Student: The target is a CheW-like domain-containing protein from Anaeromyxobacter.

Target sequence: MAEPASGPAERAPGAAPAAARHVVFRAGGERFALPLEAVREVVVPQPPYARVPRAPAAVRGAMNLRGRVVAVVELAPLVGLPPDALGPGQGHLLVLDRDRRGLGVWVASVLGVEPLAPPREGAFEPGRLDRGVAEVRGAAVTVLDADVLEARAAALFRSA

Starting minibinder: MSKAEKLYEKVIEAVKNSGDEELEERVLALLDLLGDAYSAEEKLGFIFLQIKFYVQGKWKKIKEENQ

Modelled complex:
């Protein structure tokens, strides 16, 4: 069995990066993607949720994920779209646990994990949530910056 | 300082001195998420929720190991 000649060695700036795997999902009637490594796990949300006082409506509450408090935050309002019309146990929760703060974003459905080429629009501006558009089997998918998404979700608690 | 603020400080010290790094990490991460927007009373409520979930998880594991 031959290994590819191109190893995983560090690439020079400007080289074409390999396609990276992404979680592709729907929220607010549109398609989005997050890098797979930004999503610790995908779970079905488990109501009832513990209340979070004075939080904006996008914060649905907190749930118990194997002994950890995980905030349940609707993704659609964070991207400027109307909330999804979901029942409490419907949809999926994408746990964004890069900083171990216990944040989950609630989405309408997960479509799968796909390798994506880099977005056609450069997404190198700090603070920009939309990194650009990629294509999945002929459909446009907006790629989100996971760090910015997590920061916006966390900011909902600080604005209370 | 209010009673709630005094209790909050005592609870944080107890968590930090507990020797349970996992519990401390979860509590401190939760408090970092909440930031300064929440009162000591509200933060105590969240800390109690986190401790409750933590203990329930540990108790479940103990029951499973004893079967």
């Amino acid at each position: 069995m031959a290994e590819p000649a191109s190893g995983p060695a560090e690439r020079a700036p400007g080289a074409a990066p390999a396609a990276a795997r992404h979680v592709v999902f729907r929220a607010g009637g549109e398609r989005f993607a997050l890098p797979l490594e930004a999503v610790r796990e995908v779970v079905v949300p488990q109501p009832p949720y513990a209340r979070v006082p004075r939080a904006p409506a996008a914060v649905r509450g907190a749930m118990n994920l194997r002994g950890r408090v995980v905030a349940v935050v609707e993704l659609a309002p964070l991207v400027g779209l109307p909330p999804d019309a979901l029942g409490p146990g419907q949809g999926h929760l994408l746990v964004l646990d890069r900083d171990r703060r216990g944040l989950g974003v609630w989405v309408a459905s997960v479509l799968g994990v796909e390798p994506l080429a880099p977005p056609r629009e450069g997404a190198f501006e700090p603070g920009r949530l939309d990194r650009g558009v990629a294509e999945v089997r002929g459909a446009a998918v907006t790629v989100l910056d996971a760090d910015v998404l997590e920061a916006r979700a966390a900011a909902l608690f600080r604005s209370a | 300082m209010s009673k709630a603020e005094k209790l909050y400080e005592k609870v944080i010290e107890a968590v930090k001195n507990s020797g349970d790094e996992e519990l401390e990490e979860r509590v401190l991460a939760l408090l970092d998420l909440l930031g300064d927007a929440y009162s000591a009373e509200e933060k105590l409520g969240f800390i109690f929720l986190q401790i409750k979930f933590y203990v329930q998880g540990k108790w479940k594991k103990i029951k499973e190991e004893n079967q």

Tutor: Every structure and binding outcome here is a computed prediction, untested by experiment.

Student: What does p.Phe53Trp do? The binder's Phe53, in helix 3, rests on target Met63, Asn64, Gly67 and Val69.

Tutor: Predicted affinity is much higher, and this variant becomes the parent sequence. Trp53 meets the same residues, while binder Tyr54 gains a backbone hydrogen bond to target Gly67. The larger ring probably covers this patch more fully.

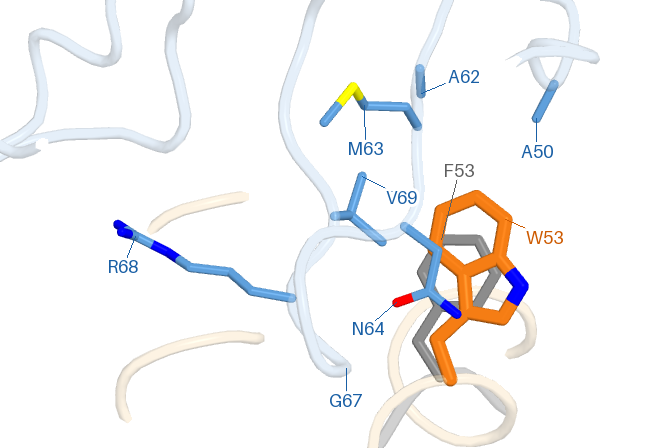
The p.Phe53Trp site by target Met63, Asn64, Gly67 and Val69, with the old side chain gray, the new one orange and target residues blue. Here and below, any dashes link polar atoms that lie close in one sampled model; some don't hold up in repeat predictions, and the text doesn't count them.

Student: And p.Ala37Gly? This loop alanine touches target Arg158, and its backbone hydrogen-bonds to target Arg54.

Tutor: It is predicted to be harmless but no help, so the parent stays. Glycine keeps the backbone bond and gives up Arg158, suggesting the methyl group contributes little.

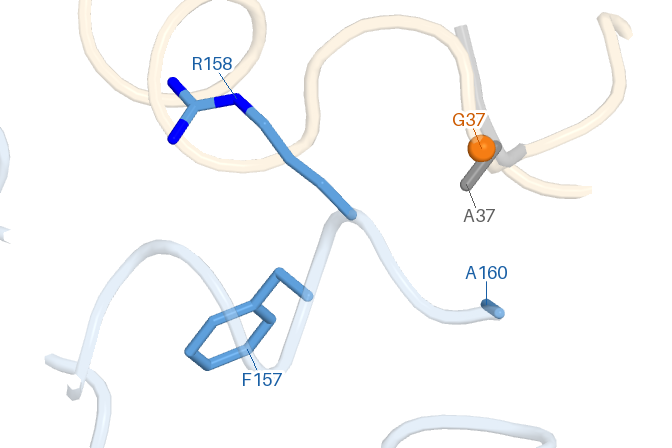
The p.Ala37Gly change near target Phe157, Arg158 and Ala160.

Student: What about p.Ala37Gly/p.Gly57Tyr/p.Ile62Glu? Beyond that same alanine, it replaces two helix 3 residues with no steady target contact.

Tutor: The combination is predicted to improve binding, and all three changes are carried forward. Tyr57 lies against target Arg66 and Gly67, while Glu62 makes no lasting contact. Binder Arg26 gains a hydrogen bond to the target's Arg66 backbone, and binder Leu30 reaches target Val69. The added surface at 57 is a plausible cause, but it isn't isolated.

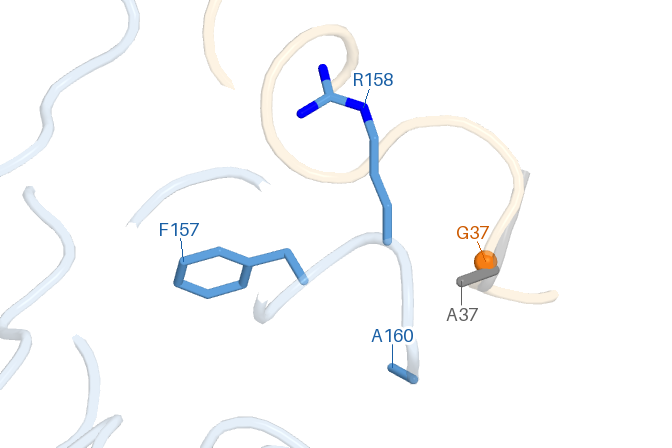
The p.Ala37Gly part of this variant, with target Phe157, Arg158 and Ala160.

Student: How does p.Tyr38Met/p.Leu49Phe fare? Loop residue Tyr38 hydrogen-bonds to the target's Pro53 backbone and contacts its Pro53, Arg54, Phe157 and Ala160. Leu49 sits on target Val69.

Tutor: Predicted affinity is far lower, and no reliable binding arrangement emerges. Methionine lacks tyrosine's ring and hydroxyl, and phenylalanine may crowd position 49. Either could be responsible.

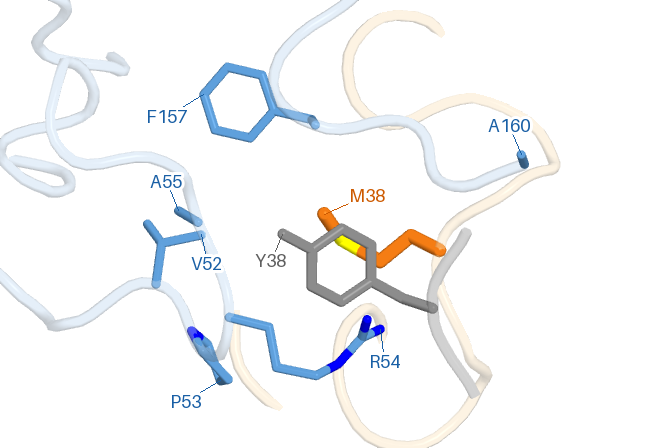
The p.Tyr38Met site among target Pro53, Arg54, Phe157 and Ala160.

Student: Take p.Ala29Gly/p.Leu30Lys/p.Tyr57Phe. In helix 2, Ala29 grazes target Arg100 and Arg101, and Leu30 meets target Val69. Tyr57 covers target Arg66 and Gly67.

Tutor: This is predicted to impair binding severely, leaving the binder's placement uncertain. Lysine brings positive charge to a nonpolar contact flanked by target arginines, and glycine may weaken the helix. Neither effect can be separated from the loss of Tyr57's hydroxyl.

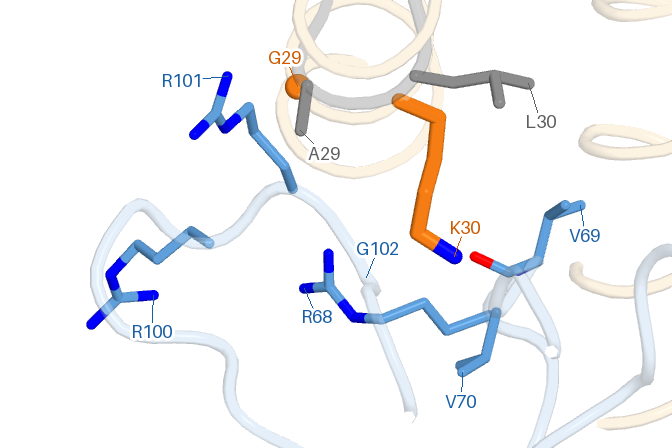
The p.Leu30Lys and p.Ala29Gly changes near target Arg68, Val69, Arg100 and Arg101, with the variant overlaid on the parent's pose.

Student: What happens with p.Leu34Tyr/p.Tyr57Gln? Leu34 only brushes target Phe157, and Tyr57 lies on target Arg66 and Gly67.

Tutor: Predicted affinity is about the same, so neither is kept. Tyr34 settles against Phe157, and Gln57 retains the tyrosine's partners, though binder Arg26 loses its bond to target Arg66 and binder Leu33 leaves target Arg101. Position 57 may not need a ring, unless gains and losses simply cancel.

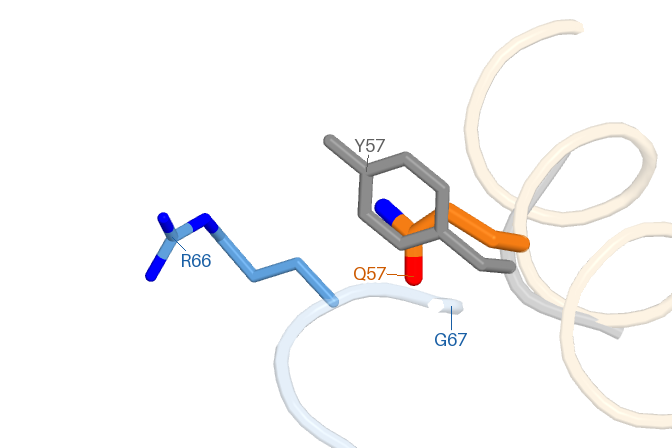
The p.Tyr57Gln change beside target Arg66 and Gly67.

Student: And p.Arg26Glu/p.Ala29Gln/p.Phe46Glu? Arg26 hydrogen-bonds to the target backbone at Arg66 and Gly67 and leans on its Arg68. Ala29 skims target Arg100 and Arg101, and Phe46 covers target Val52 and Pro53.

Tutor: Together they are predicted to be very harmful. Glu26 still touches Arg68 but cannot donate those hydrogen bonds. Gln29 makes only faint contact, and Glu46 leaves the nonpolar patch, just grazing target Ala50 and Arg51. Adding acids to face an arginine-rich target apparently doesn't repay those losses.

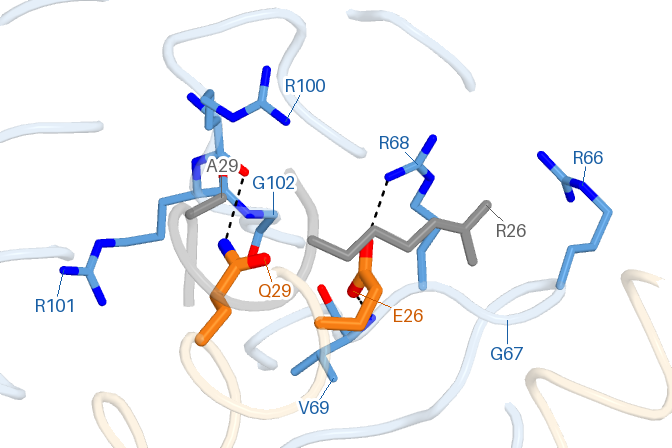
The p.Arg26Glu and p.Ala29Gln changes near target Arg66, Gly67, Arg68, Arg100 and Arg101.

Student: What of p.Ala29Arg alone, at that light contact with target Arg100 and Arg101?

Tutor: Predicted binding is essentially unchanged, and the parent stands. Arg29 lies against both arginines, so extra contact may offset the repulsion between like charges.

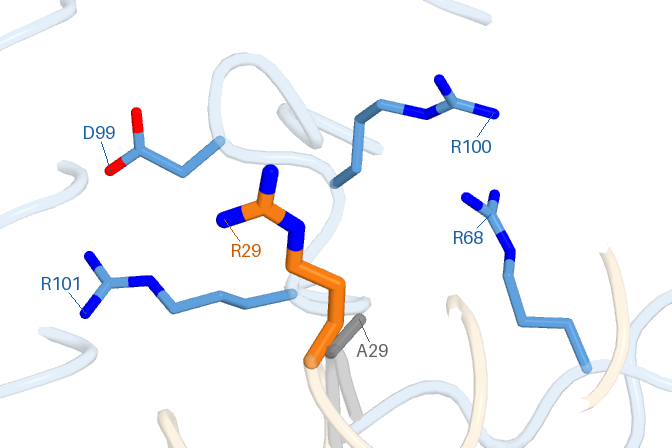
The p.Ala29Arg change next to target Arg100 and Arg101.

Student: How about p.Leu33Ser? This helix 2 leucine nestles against target Arg101, Ala154 and Phe157.

Tutor: It is predicted to diminish binding. Ser33 keeps only Arg101, and binder Tyr54 loses its backbone bond. Binder Glu25 gains a salt bridge to target Arg68 and binder Leu49 reaches target Ala50, but these don't compensate. Serine is probably too small and polar to cover the target helix at Ala154 and Phe157.

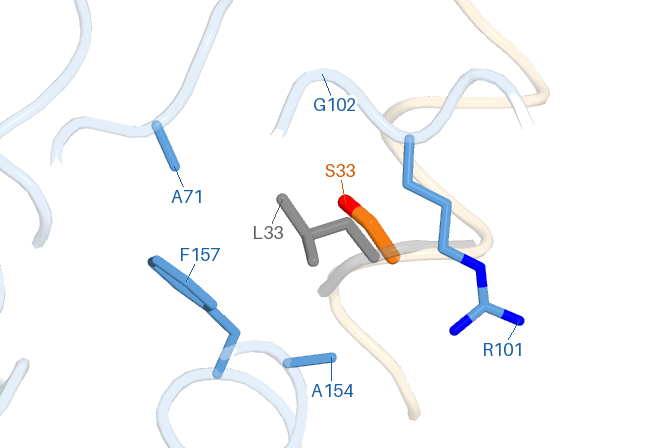
The p.Leu33Ser change facing target Arg101, Ala154 and Phe157.

Student: What does p.Phe46Gln/p.Trp53Ile do? Phe46 rests on target Val52 and Pro53, while Trp53 now spans target Ala62, Met63, Asn64, Gly67 and Val69.

Tutor: Predicted affinity is lower. Gln46 trades its nonpolar contacts for a hydrogen bond to the target's Arg51 backbone. Ile53 touches target Arg68 but no longer reaches Ala62 or Met63, and binder Tyr54's backbone bond goes. Reduced nonpolar coverage at either site could explain it.

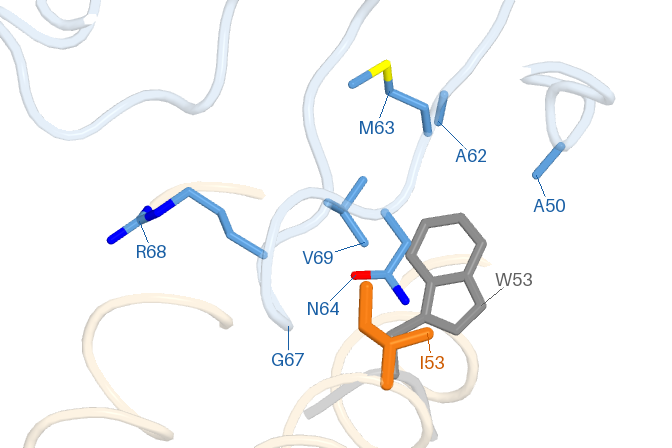
The p.Trp53Ile change by target Ala62, Met63, Asn64, Gly67, Arg68 and Val69.

Student: Consider p.Ala29Met/p.Asp32Tyr/p.Gly37Val. Ala29 has its slight contact with target Arg100 and Arg101. The backbones of Asp32 and Gly37 hydrogen-bond to target Arg158 and Arg54, respectively.

Tutor: The set is predicted to be harmful. Met29 touches Arg100, Tyr32 exchanges the Arg158 bond for contact with Arg101, and Val37 keeps its bond while meeting Arg158. Binder Leu30 loses target Val69. Branched valine may strain the loop, but the contacts give no clear explanation.

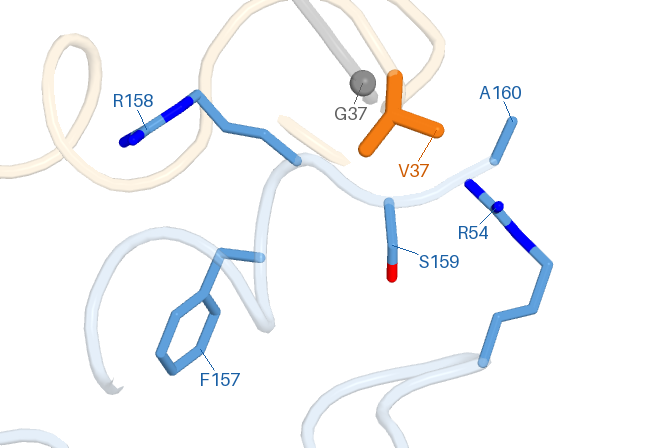
The p.Gly37Val change near target Arg54, Phe157 and Arg158.

Student: And p.Glu41Lys/p.Phe46Leu, both in helix 3? Glu41 has no steady partner on the target, and Phe46 lies over target Val52 and Pro53.

Tutor: This pair is predicted to boost binding and enters the parent sequence. Leu46 holds Pro53, and binder Tyr38 picks up Val52. Binder Glu25 forms a salt bridge with target Arg68 and binder Asp32 lies against target Arg101, though binder Leu30 leaves target Val69. The smaller leucine may let its neighbors settle closer. Lys41 makes no steady contact, but an indirect contribution remains possible.

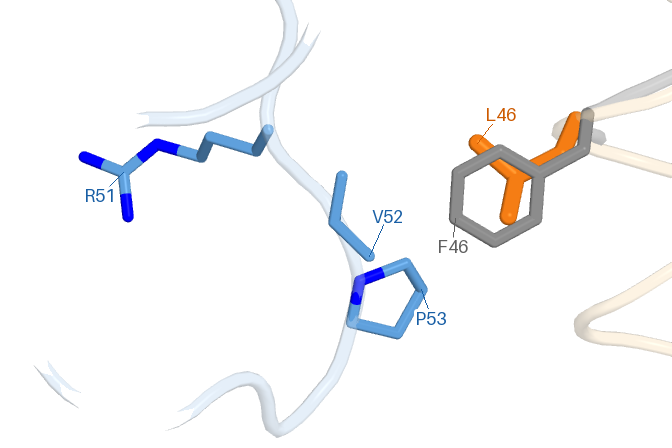
The p.Phe46Leu change beside target Arg51, Val52 and Pro53.

Student: What about p.Arg26Trp/p.Ala29Glu/p.Trp53Thr? Arg26 bonds to the target backbone at Arg66 and Gly67, and Ala29 now touches target Arg100. Trp53 covers target Ala50, Ala62 through Asn64, Gly67 and Val69.

Tutor: Predicted affinity is drastically lower, and the binder is modelled in a different position. Trp26 and Thr53 land by target Glu114, and Glu29 pairs with target Arg21. Removing Arg26's hydrogen bonds and the large ring together probably leaves too little to hold the original site.

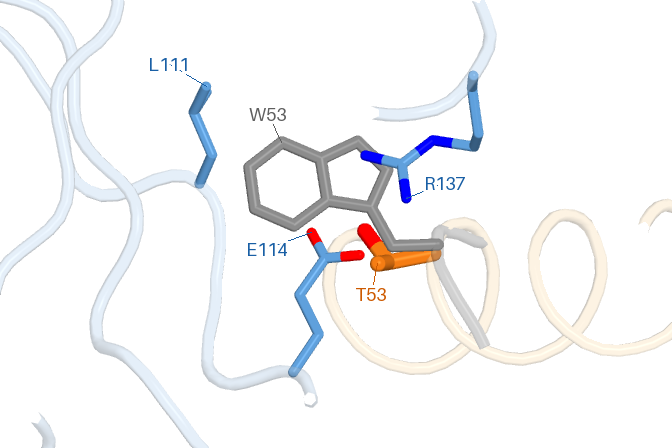
The p.Trp53Thr site near target Leu111, Glu114 and Arg137, with the parent binder overlaid on the variant's pose.

Student: How does p.Glu25Gln/p.Leu34His/p.Leu49Ile turn out? Glu25 pairs with target Arg68, Leu34 brushes target Phe157, and Leu49 contacts target Val69.

Tutor: It is predicted to impair binding. Gln25 loses the salt bridge, and Ile49 shifts to target Ala50. His34 meets target Val52 and Phe157 while binder Tyr38 loses both, so histidine may be displacing the tyrosine. Binder Asp32's salt bridge to target Arg101 also disappears, leaving several possible causes.

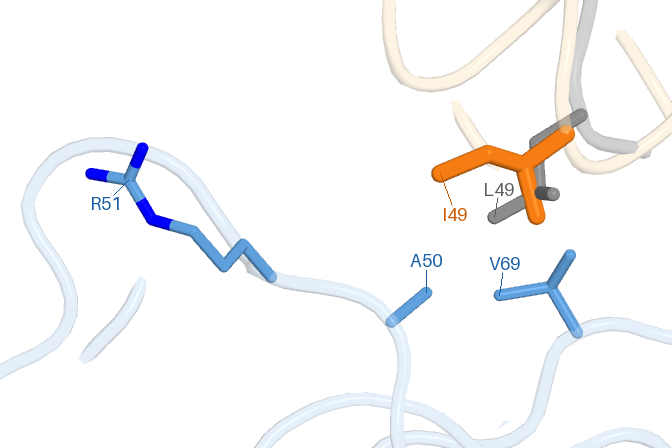
The p.Leu49Ile change near target Ala50, Arg51 and Val69.

Student: Now p.Glu25Leu/p.Gly37Met/p.Tyr54Phe. Glu25 has its salt bridge to target Arg68, while the backbones of Gly37 and Tyr54 bond to target Arg54 and Gly67, respectively.

Tutor: Predicted affinity comes out lower. Leu25 hardly reaches target Arg100, and Phe54 loses the Gly67 bond. Met37 keeps its bond and adds target Ser159. The missing polar contacts may matter, although Tyr54's bond involves only backbone, so its loss would be an indirect effect.

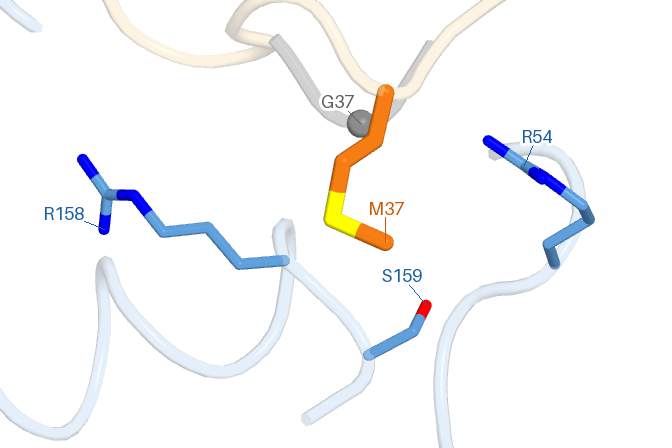
The p.Gly37Met change by target Arg54, Arg158 and Ser159.

Student: What does p.Trp53Tyr do by itself, on the target patch around Ala50, Ala62, Met63 and Val69?

Tutor: It is predicted to be harmless, with no gain, so tryptophan stays. Tyr53 keeps target Met63, Asn64, Gly67 and Val69, and binder Leu49 takes over Ala50. Binder Tyr54's backbone bond is lost, so that bond seems dispensable. Tyrosine, another large ring with a polar group, appears to cover enough of the patch.

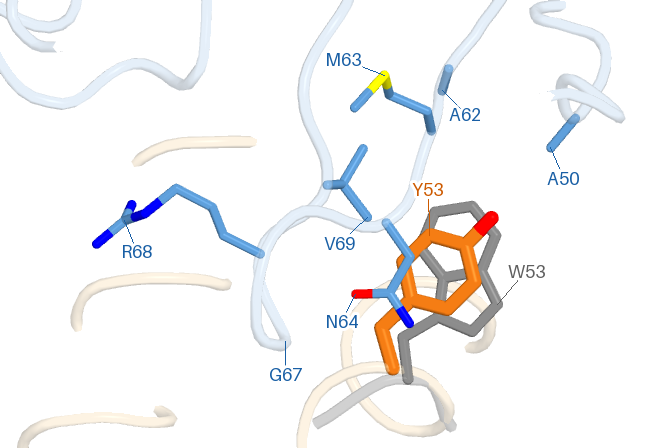
The p.Trp53Tyr change against target Met63, Asn64, Gly67 and Val69.

Student: And p.Asp32Tyr alone? Asp32 now lies against target Arg101 and forms a salt bridge with it.

Tutor: Predicted affinity holds roughly level, and the parent is retained. Tyr32 still rests on Arg101, so ring contact may replace the charge pair. This hints that the earlier variant containing it suffered from its other changes, though that parent differed.

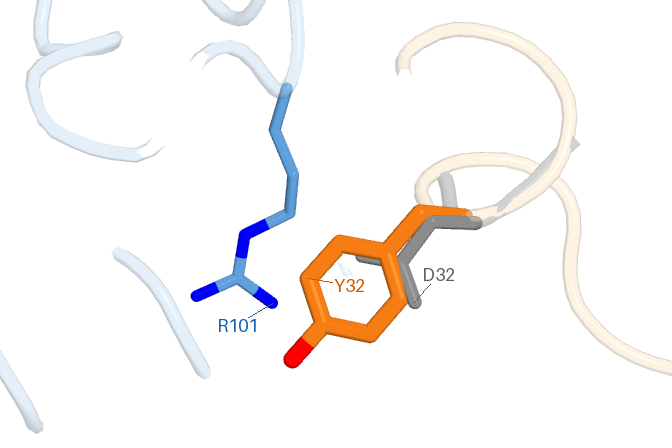
The p.Asp32Tyr change beside target Arg101.

Student: What happens with p.Ala29Glu/p.Trp53Phe/p.Tyr57Trp? Ala29 touches target Arg100, Trp53 spans the target patch around Met63, and Tyr57 lies on target Arg66 and Gly67.

Tutor: These are predicted to diminish binding. Glu29 pairs with target Arg68, but binder Glu25 loses that partner, so the salt bridge merely moves. Trp57 keeps the same neighbors. Phe53 gives up target Ala50 and Ala62, and binder Tyr54's bond goes. Tyrosine at 53 shares those losses without a penalty, so contacts alone don't explain this, though it fits the earlier preference for tryptophan over phenylalanine.

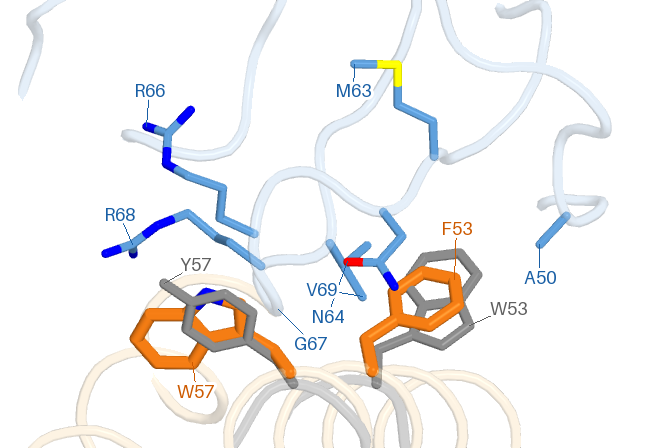
The p.Trp53Phe and p.Tyr57Trp changes along target Met63, Asn64, Arg66, Gly67 and Val69.

Student: How about p.Glu25Tyr/p.Tyr38Trp/p.Tyr54Leu? Glu25 pairs with target Arg68. Tyr38 contacts target Val52, Pro53 and Phe157 and bonds to the Pro53 backbone. Tyr54's backbone bonds to target Gly67.

Tutor: The variant is predicted to be harmful. Tyr25 moves to target Arg100, Trp38 bonds to the Phe157 backbone instead, and Leu54 only skims Gly67. Binder Arg26 also loses its hydrogen bonds to the target backbone, suggesting a wider shift that can't be assigned to one change.

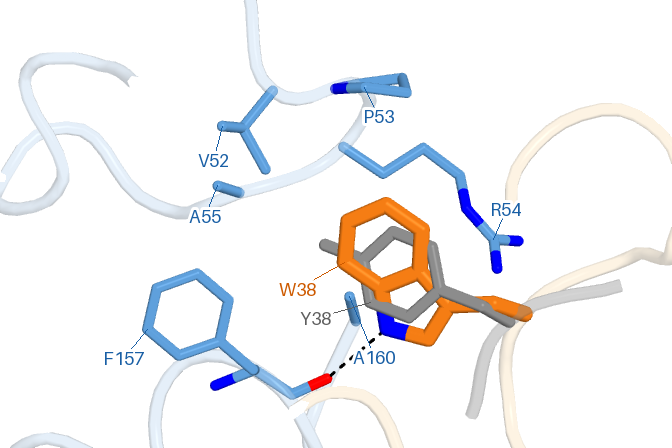
The p.Tyr38Trp change among target Val52, Pro53, Phe157 and Ala160.

Student: Which design is best overall?

Tutor: The current parent, p.Ala37Gly/p.Glu41Lys/p.Phe46Leu/p.Phe53Trp/p.Gly57Tyr/p.Ile62Glu. Its predicted affinity is far higher than the starting binder's, and its interface is modelled with confidence.

Final sequence: MSKAEKLYEKVIEAVKNSGDEELEERVLALLDLLGDGYSAKEKLGLIFLQIKWYVQYKWKKEKEENQ

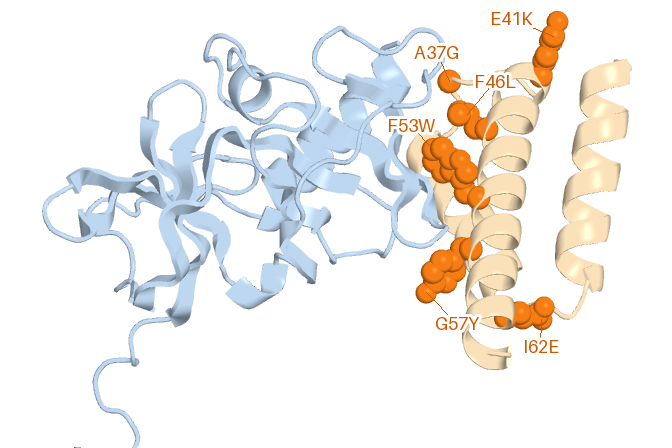
The whole final complex, with the target pale blue, the binder pale orange and side chains that differ from the start as orange spheres.

Student: What does this target want from a binder?

Tutor: The predictions favor tryptophan or tyrosine at binder position 53, over target Met63, Asn64, Gly67 and Val69, and a hydrophobic residue such as leucine at 33, against target Ala154 and Phe157. Single changes support both.

Evidence from combined changes favors Tyr38 and Leu46 around target Pro53, Leu49 on target Val69, Arg26 bonding to the target's Arg66 and Gly67 backbone, and Glu25 facing target Arg68. Position 57 seems to suit a side chain that reaches target Arg66, and 37 a small residue. Binder Glu42 pairs with target Arg54 and binder Gln50 bonds to the target's Gly67 and Val69 backbone, but neither is varied.

Positions 29 and 32 show some tolerance. The predictions argue against shrinking 33 or 53, putting polar or charged side chains at 30 or 46, and giving up Arg26's hydrogen bonds for an apparently better charge match.